Swapping side chains in a minibinder against a TerB family protein

The target was a TerB family tellurite resistance protein from Campylobacterales, or possibly one domain of it.

Target sequence: MFLNKLDNDSKEIFLYLAHHMARCDKSFSDMQKNLIGGYLKEMNIQDVDFKEDEFSLIDCLKKVTNKEYQKVILIELLAIVYSDNIMHESEKEIIDTMVDTWGINSSLVVVYGEWSRSLLSLYIQGEALLELN

Starting binder sequence: NKKKILIRLLIIMNSFKGALIMLMGRIAEDNDEDAKEELGELFDAIEEFLEEFDFGGDEELKEEVKDYFEDVMEKAKDVAEEQ

The predicted pose of the binder on its target:
Amino acid sequence: MFLNKLDNDSKEIFLYLAHHMARCDKSFSDMQKNLIGGYLKEMNIQDVDFKEDEFSLIDCLKKVTNKEYQKVILIELLAIVYSDNIMHESEKEIIDTMVDTWGINSSLVVVYGEWSRSLLSLYIQGEALLELN
Amino acid sequence: NKKKILIRLLIIMNSFKGALIMLMGRIAEDNDEDAKEELGELFDAIEEFLEEFDFGGDEELKEEVKDYFEDVMEKAKDVAEEQ
Repeated sequence: MFLNKLDNDSKEIFLYLAHHMARCDKSFSDMQKNLIGGYLKEMNIQDVDFKEDEFSLIDCLKKVTNKEYQKVILIELLAIVYSDNIMHESEKEIIDTMVDTWGINSSLVVVYGEWSRSLLSLYIQGEALLELN
Repeated sequence: NKKKILIRLLIIMNSFKGALIMLMGRIAEDNDEDAKEELGELFDAIEEFLEEFDFGGDEELKEEVKDYFEDVMEKAKDVAEEQ
């Protein structure tokens, strides 16, 4: 949604983080695959050959030093987290590591998390409205 | 009728959700004292809505809406207290 605020290097970093987040509990759902496909279209980039055994979360996070880019990445990743309307423990660990590494106020996880859940709720409500007679 | 009740409920809930999220954001980013005061006023408005809104006898829907706002209001209180 906000990915074109990122520079090219940070777009690629987001893509690696999105792949890691989507796979962290072995549940790589069709919804999560669709979200990543949407990100590739929005950013107009090709996908990466993501390799979990070569991925370092801390090294990846340290490449983003711009505070505004960090907030964009956080809010976009929370949309993946809430794609099934709950934060799994492995996802929470990734978010906590991001917040700690970047020095972000942890209250922003609550703010951006509730925003992400409200956005999902609006899509579901739209479907329900279309079914009203 | 039930369709009218649902539409009114969705509109009102979305307005309250948006206001809650933005006030929490202002408090978390800026420790905004005006936003903390506005949050108290919003809590009062939400509680009045929950008390007065006609759910058309659908007690299960009423409890679900009430539980949702109690949860989000508690999160908003925690955000305000952590600053």

All structures and effects on binding described here were computed from predicted models of the complex, and none was measured.

The first mutant, A28V/E48D/Q83N, was predicted to be about as tight a partner for the target as the starting design. In the binder's first helix, A28 had made a backbone hydrogen bond to target N105, whereas the larger valine packed against target N105, S107 and L108. At the binder's C-terminus, N83 kept the hydrogen bonds that glutamine had made to target N105 and S107. Position 48, in the second helix, made no lasting contact either way. The added packing brought no net gain, and the starting design was kept.

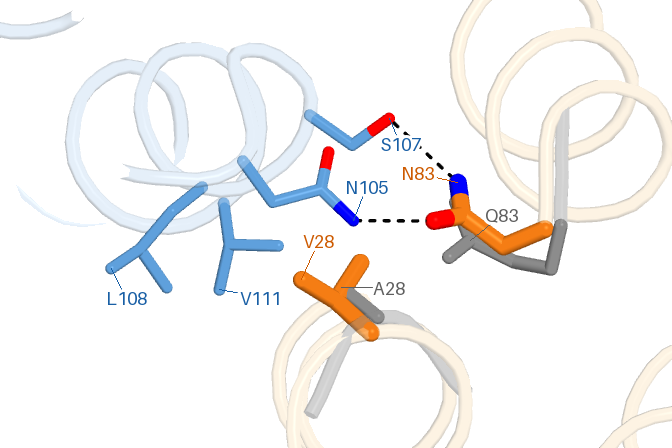
A28V and Q83N beside target N105, S107, L108 and V111, with old side chains in gray, new ones in orange and target residues in blue. In every panel, a dashed line is a polar contact in that particular model; the text goes by what most predictions agree on, which may be fewer bonds.

Introducing K17M/I21M/M24P/E29W greatly decreased the predicted affinity, and the binder could no longer be placed reliably on the target. All four positions lay in the first helix. K17 had hydrogen bonded to target S121, I21 had packed against target E114 and W115, M24 had rested on target E114, and E29 had formed a salt bridge with target K71. Proline in mid-helix disrupts backbone hydrogen bonding, a plausible cause, but the loss of two charged side chains could also have mattered.

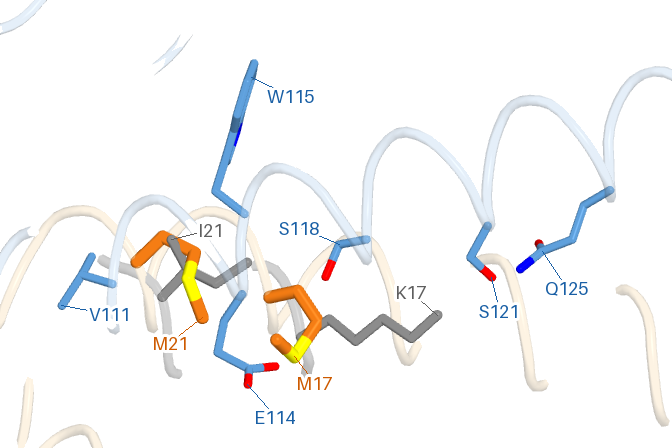
I21M and K17M near target E114, W115, S118 and S121.

The computed outcome of K17H/A28V/Q83N was a more stable complex. Where lysine had reached target S121, the shorter histidine hydrogen bonded to target E114 and packed against E114 and S118. V28 and N83 behaved as in the first mutant, while binder N14 gained a hydrogen bond to target S121 and binder L10 lost its packing on target Q125. The contrast with the first mutant pointed toward histidine, whose ring can both pack and donate a hydrogen bond, although that comparison also differed at position 48. This became the best design so far.

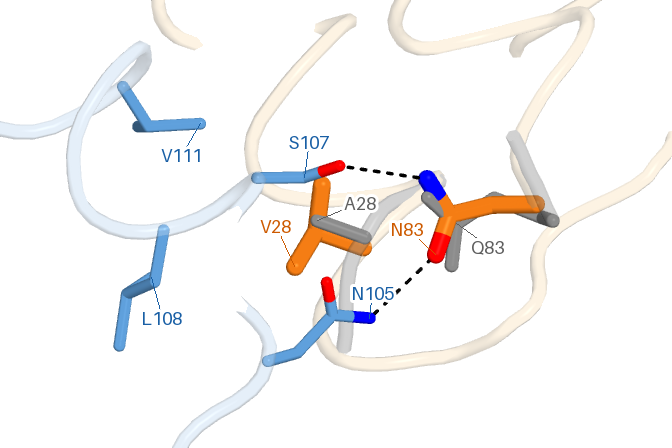
A28V and Q83N against target N105, S107 and L108.

Put simply, L6K/A19K/G25A/K77R was predicted to make the binder stick more tightly. Positions 6 and 19 in the first helix and 77 in the third had no sustained contact with the target, and A25, like the glycine before it, only grazed target V111. Binder L10 regained its packing on target Q125, while N14 lost its bond to target S121. Direct contacts explained little, though alanine favors a helix more than glycine does and may have steadied the binding surface. All four swaps were carried forward.

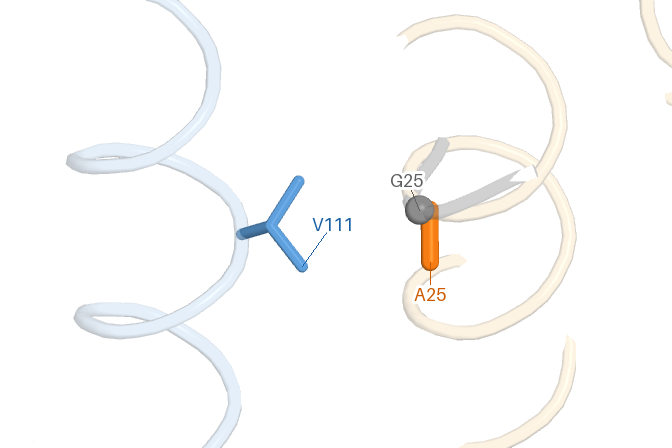
G25A beside target V111.

The L10K/N14H/E82K mutant was expected to bind about as well as the best design so far. In the first helix, lysine at 10 gave up most of leucine's packing on target Q125, while histidine at 14 kept a contact with target L122 and added a hydrogen bond to target S118. Position 82, in the third helix, only brushed target S107 with either charge. A gain and a loss may have canceled, and the swaps were not kept.

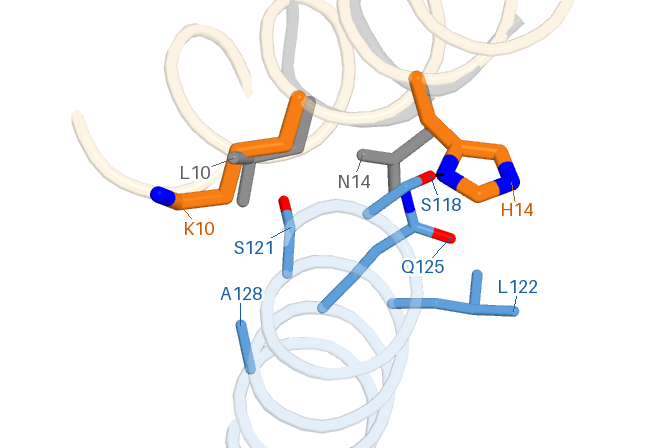
N14H and L10K near target S118, L122 and Q125.

In the computational screen, L10H/H17K/A25L was predicted to weaken binding sharply. H17 had hydrogen bonded to target E114 and packed against target R117 and S118, but lysine retained only the S118 contact. H10 made just glancing contact with target S121 and Q125. L25 did pack against target V111, yet binder E29 lost its contact with target L108. The bulkier leucine may have shifted the first helix just as its hold at positions 10 and 17 was loosened.

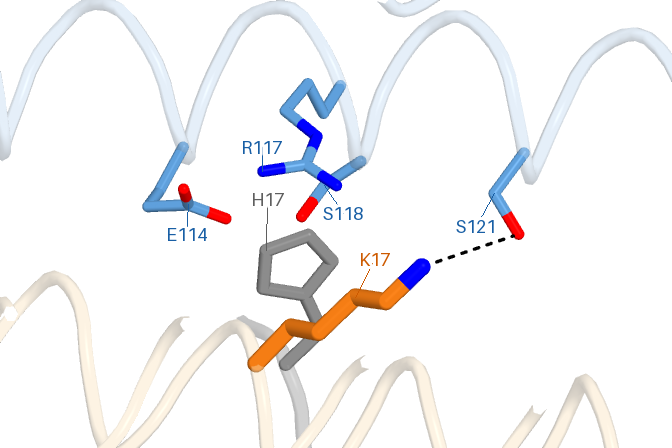
H17K near target E114, R117, S118 and S121.

With L10V/I11L/K75I built in, the binder was predicted to be a looser partner. The two conservative swaps in the first helix left their contacts with target Q125 much as before. In the third helix, K75 had packed on target V110 and E114 and formed a salt bridge with E114, whereas isoleucine kept only the E114 packing. Binder D71 also lost its salt bridge to target R117, and binder I7 lost contact with target A128. The loss of both charge pairs offered a likely explanation.

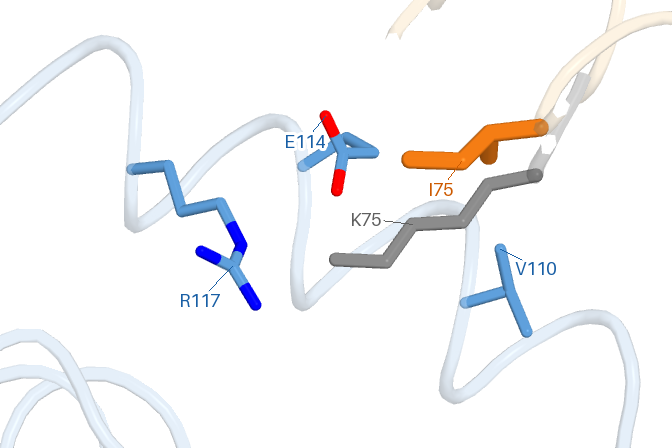
K75I near target V110, E114 and R117.

Introducing F43A/L50I/V72I left the predicted affinity essentially unchanged. Positions 43 and 50 lay in the second helix and did not engage the target. In the third helix, I72 touched target E114 more lightly than valine had, while binder N14 picked up a hydrogen bond to target S118. These small shifts were consistent with the outcome, and the best design so far stood.

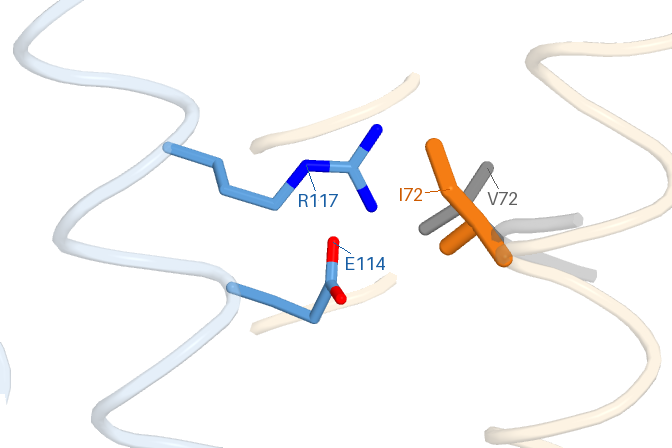
V72I near target E114 and R117.

For L10T/I21W/D71G, the computed outcome was a much less stable complex. T10 still packed on target Q125, and W21 on target E114 and W115, but glycine at 71 removed the salt bridge to target R117. Binder I7 also lost its packing on target A128 and L129. The large tryptophan may have changed how the first helix sat, and glycine may have made the third more flexible.

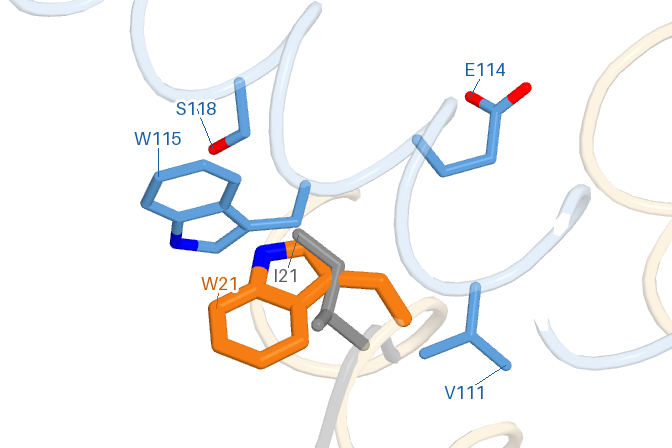
I21W beside target V111, E114, W115 and S118.

In short, I7T/M24L/E82L was expected to make the binder stick less tightly. Near the start of the first helix, I7 had packed against a hydrophobic patch formed by target A128, L129 and L132, and the smaller, polar threonine no longer reached A128. M24 had lain against target V110 and E114, but the branched leucine only skimmed V110 and V111. Position 82 remained marginal. Reduced packing at two points along the helix probably accounted for the decline.

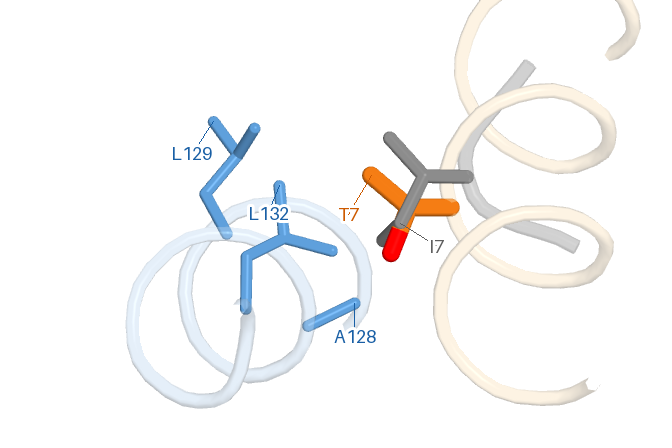
I7T against target A128, L129 and L132.

The K3S/H17K/V72L/N83Q mutant was predicted to bind less tightly than the best design so far. This time K17 was well connected, with a salt bridge to target E114 and hydrogen bonds to the E114 backbone and to target S118, though it lacked histidine's packing on target R117. S3 and L72 made only faint contacts, and Q83 kept both of asparagine's hydrogen bonds. Elsewhere, binder I7 lost target A128 and L129, and binder M24 lost target E114. New polar bonds apparently did not make up for the lost packing.

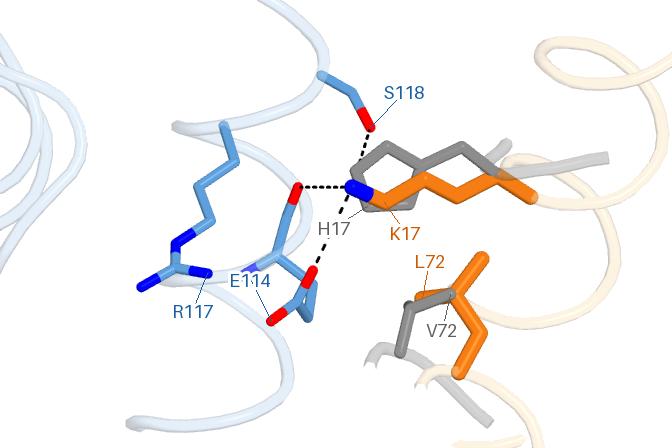
H17K and V72L near target E114, R117 and S118.

In the screen, I11Y/I21K/V28T/E82Q was predicted to weaken binding severely, and no dependable binding pose emerged. I11 and E82 had been at the fringe of the interface, but I21 had packed against target E114 and W115, and V28 against target N105, S107 and L108. Making both of these hydrophobic side chains polar may have been too costly, although without a reliable structure the cause remained uncertain.

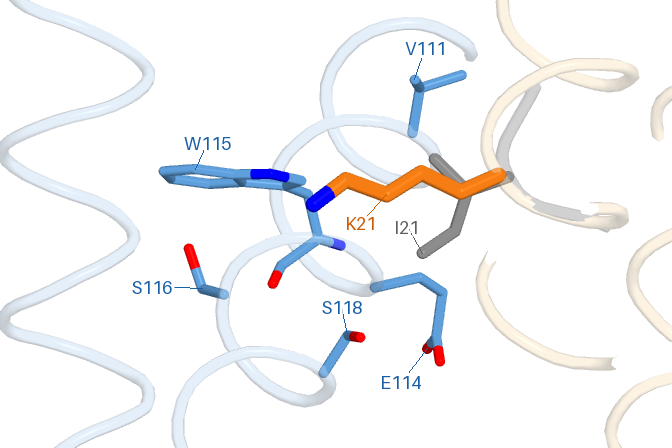
I21K, with the mutant laid onto the earlier design's pose, near target V111, E114, W115 and S118.

Engineering V65A/F69L/D78A into the binder made it a tighter partner in the predictions. None of these third-helix positions held a contact with the target before or after. However, nearby binder Y68 now packed against target R117 and hydrogen bonded to target S121. The smaller side chains may have let the helix settle so that the tyrosine could reach the target, an indirect effect that could not be assigned to one swap. This mutant became the best design so far.

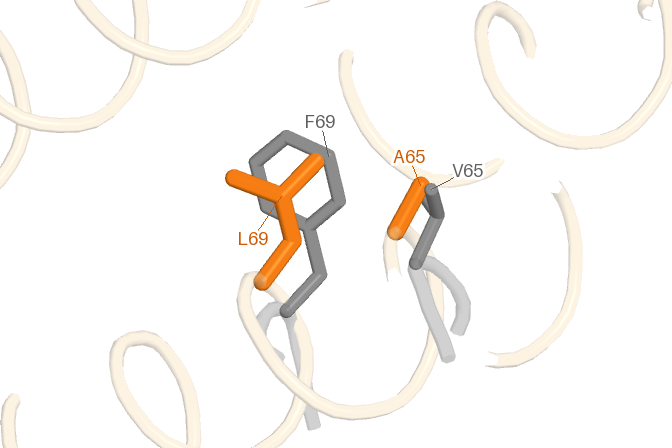
V65A and F69L, with no target residue close enough to be drawn.

Introducing I21V/E29Q/E82D decreased the computed affinity. V21 still packed against target E114 and W115, and D82 remained peripheral. Glutamine at 29, however, lost both the salt bridge to target K71 and the packing on target L108, suggesting that the negative charge helped to hold that end of the first helix. Along the same helix, K3, I7 and V28 lost contacts with target E131, L129 and N105, respectively.

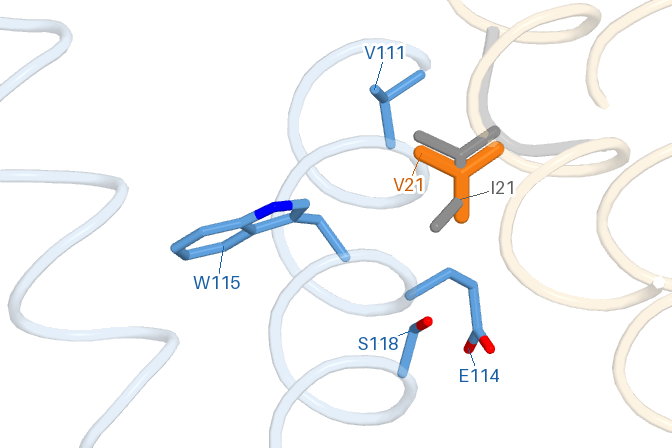
I21V near target V111, E114, W115 and S118.

The predicted outcome of I21T/D71R/K75N/V79L was a destabilized complex. T21 kept its contact with target W115 but not E114. Reversing the charge at 71 traded a salt bridge with target R117 for one with target E114 and put arginine beside the like-charged R117. N75 offered E114 a hydrogen bond in place of a salt bridge, and L79 packed on target S107 and V110 as valine had. Binder Y68 also lost its packing on R117, so the rearranged charges may have suited this surface less well.

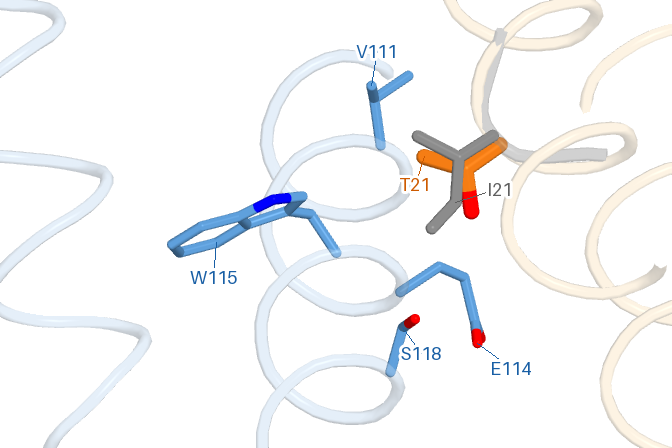
I21T near target V111, E114, W115 and S118.

Put simply, K3V/H17K/Y68H/D71I was predicted to make the binder stick far less tightly. V3 could not replace lysine's hydrogen bond to the backbone of target E131. K17 bonded to target S121 but gave up histidine's contacts with target E114, R117 and S118, and neither H68 nor I71 maintained any contact. Target R117 thus lost its partners at binder positions 17, 68 and 71 together, which probably contributed to the size of the drop.

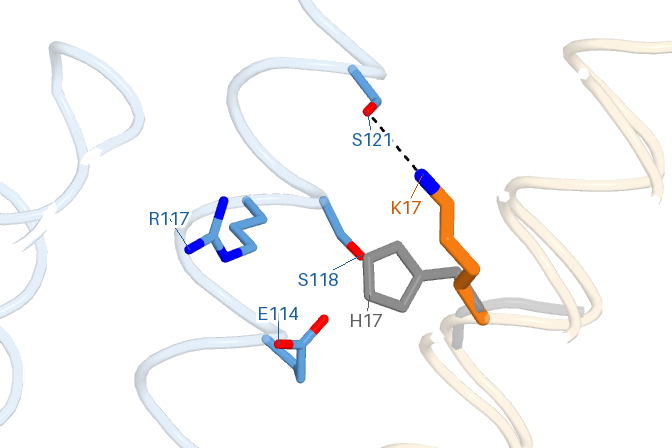
H17K beside target E114, R117, S118 and S121.

The H17N/I21N/M24F/K75N mutant was expected to bind much less tightly than the best design so far, and its position on the target could not be modeled with confidence. All four original side chains had contacted target E114, three from the first helix and one from the third. Replacing them with three short amides and a rigid aromatic ring presumably dismantled this cluster, and the swaps were not kept.

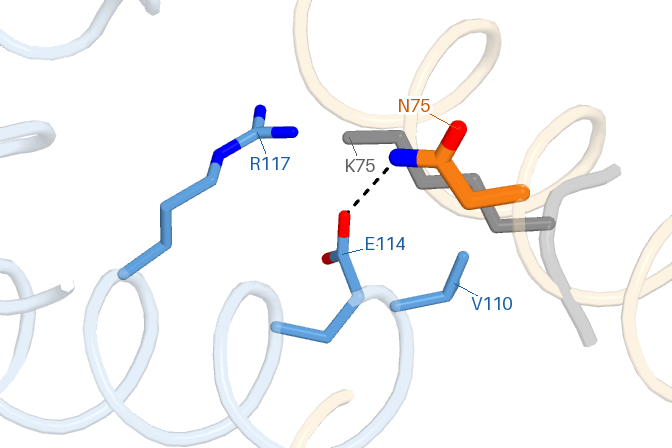
K75N near target V110, E114 and R117.

The best design overall was the one reached with V65A/F69L/D78A, which also carried K17H/A28V/Q83N and L6K/A19K/G25A/K77R. It had a confidently modeled interface and was predicted to bind far better than the starting design.

Final binder sequence: NKKKIKIRLLIIMNSFHGKLIMLMARIVEDNDEDAKEELGELFDAIEEFLEEFDFGGDEELKEEAKDYLEDVMEKARAVAEEN

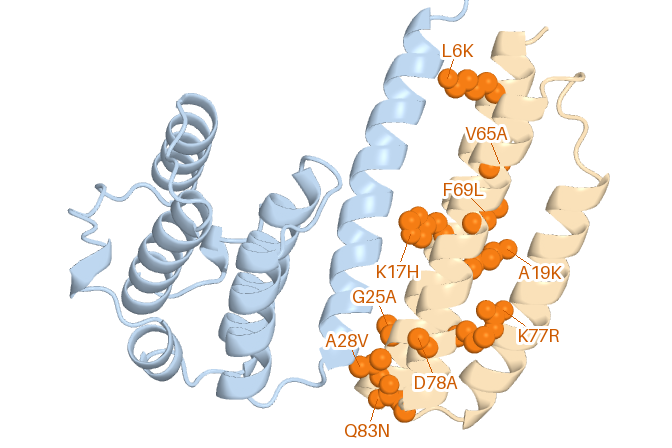
The whole final complex, with the target in pale blue, the binder in pale orange and the side chains that differ from the start as orange spheres.

The predictions favored a binder whose first and third helices converged on target E114 and R117. In the first helix, the preferred residues were histidine at 17, which combined hydrogen bonding with packing, isoleucine at 21 against target E114 and W115, and methionine at 24. In the third, they were tyrosine at 68 against target R117 and S121, an acidic residue at 71 paired with R117, and a basic one at 75 paired with E114. Toward one end of the interface, the favored design placed hydrophobic I7 on target A128, L129 and L132, with K3 bonded to the target E131 backbone. At the other, it had V28 and V79 packed around target S107, acidic E29 paired with target K71, and an amide at 83 bonded to target N105 and S107.

The changes to avoid, on these predictions, were replacing H17 or I21, removing or reversing the charges at 29, 71 and 75, and shrinking hydrophobic contacts or making them polar. Because the swaps came in groups, these were trends and not individually established effects. Positions with little or no target contact also deserved attention, since two of the predicted gains came from changing them.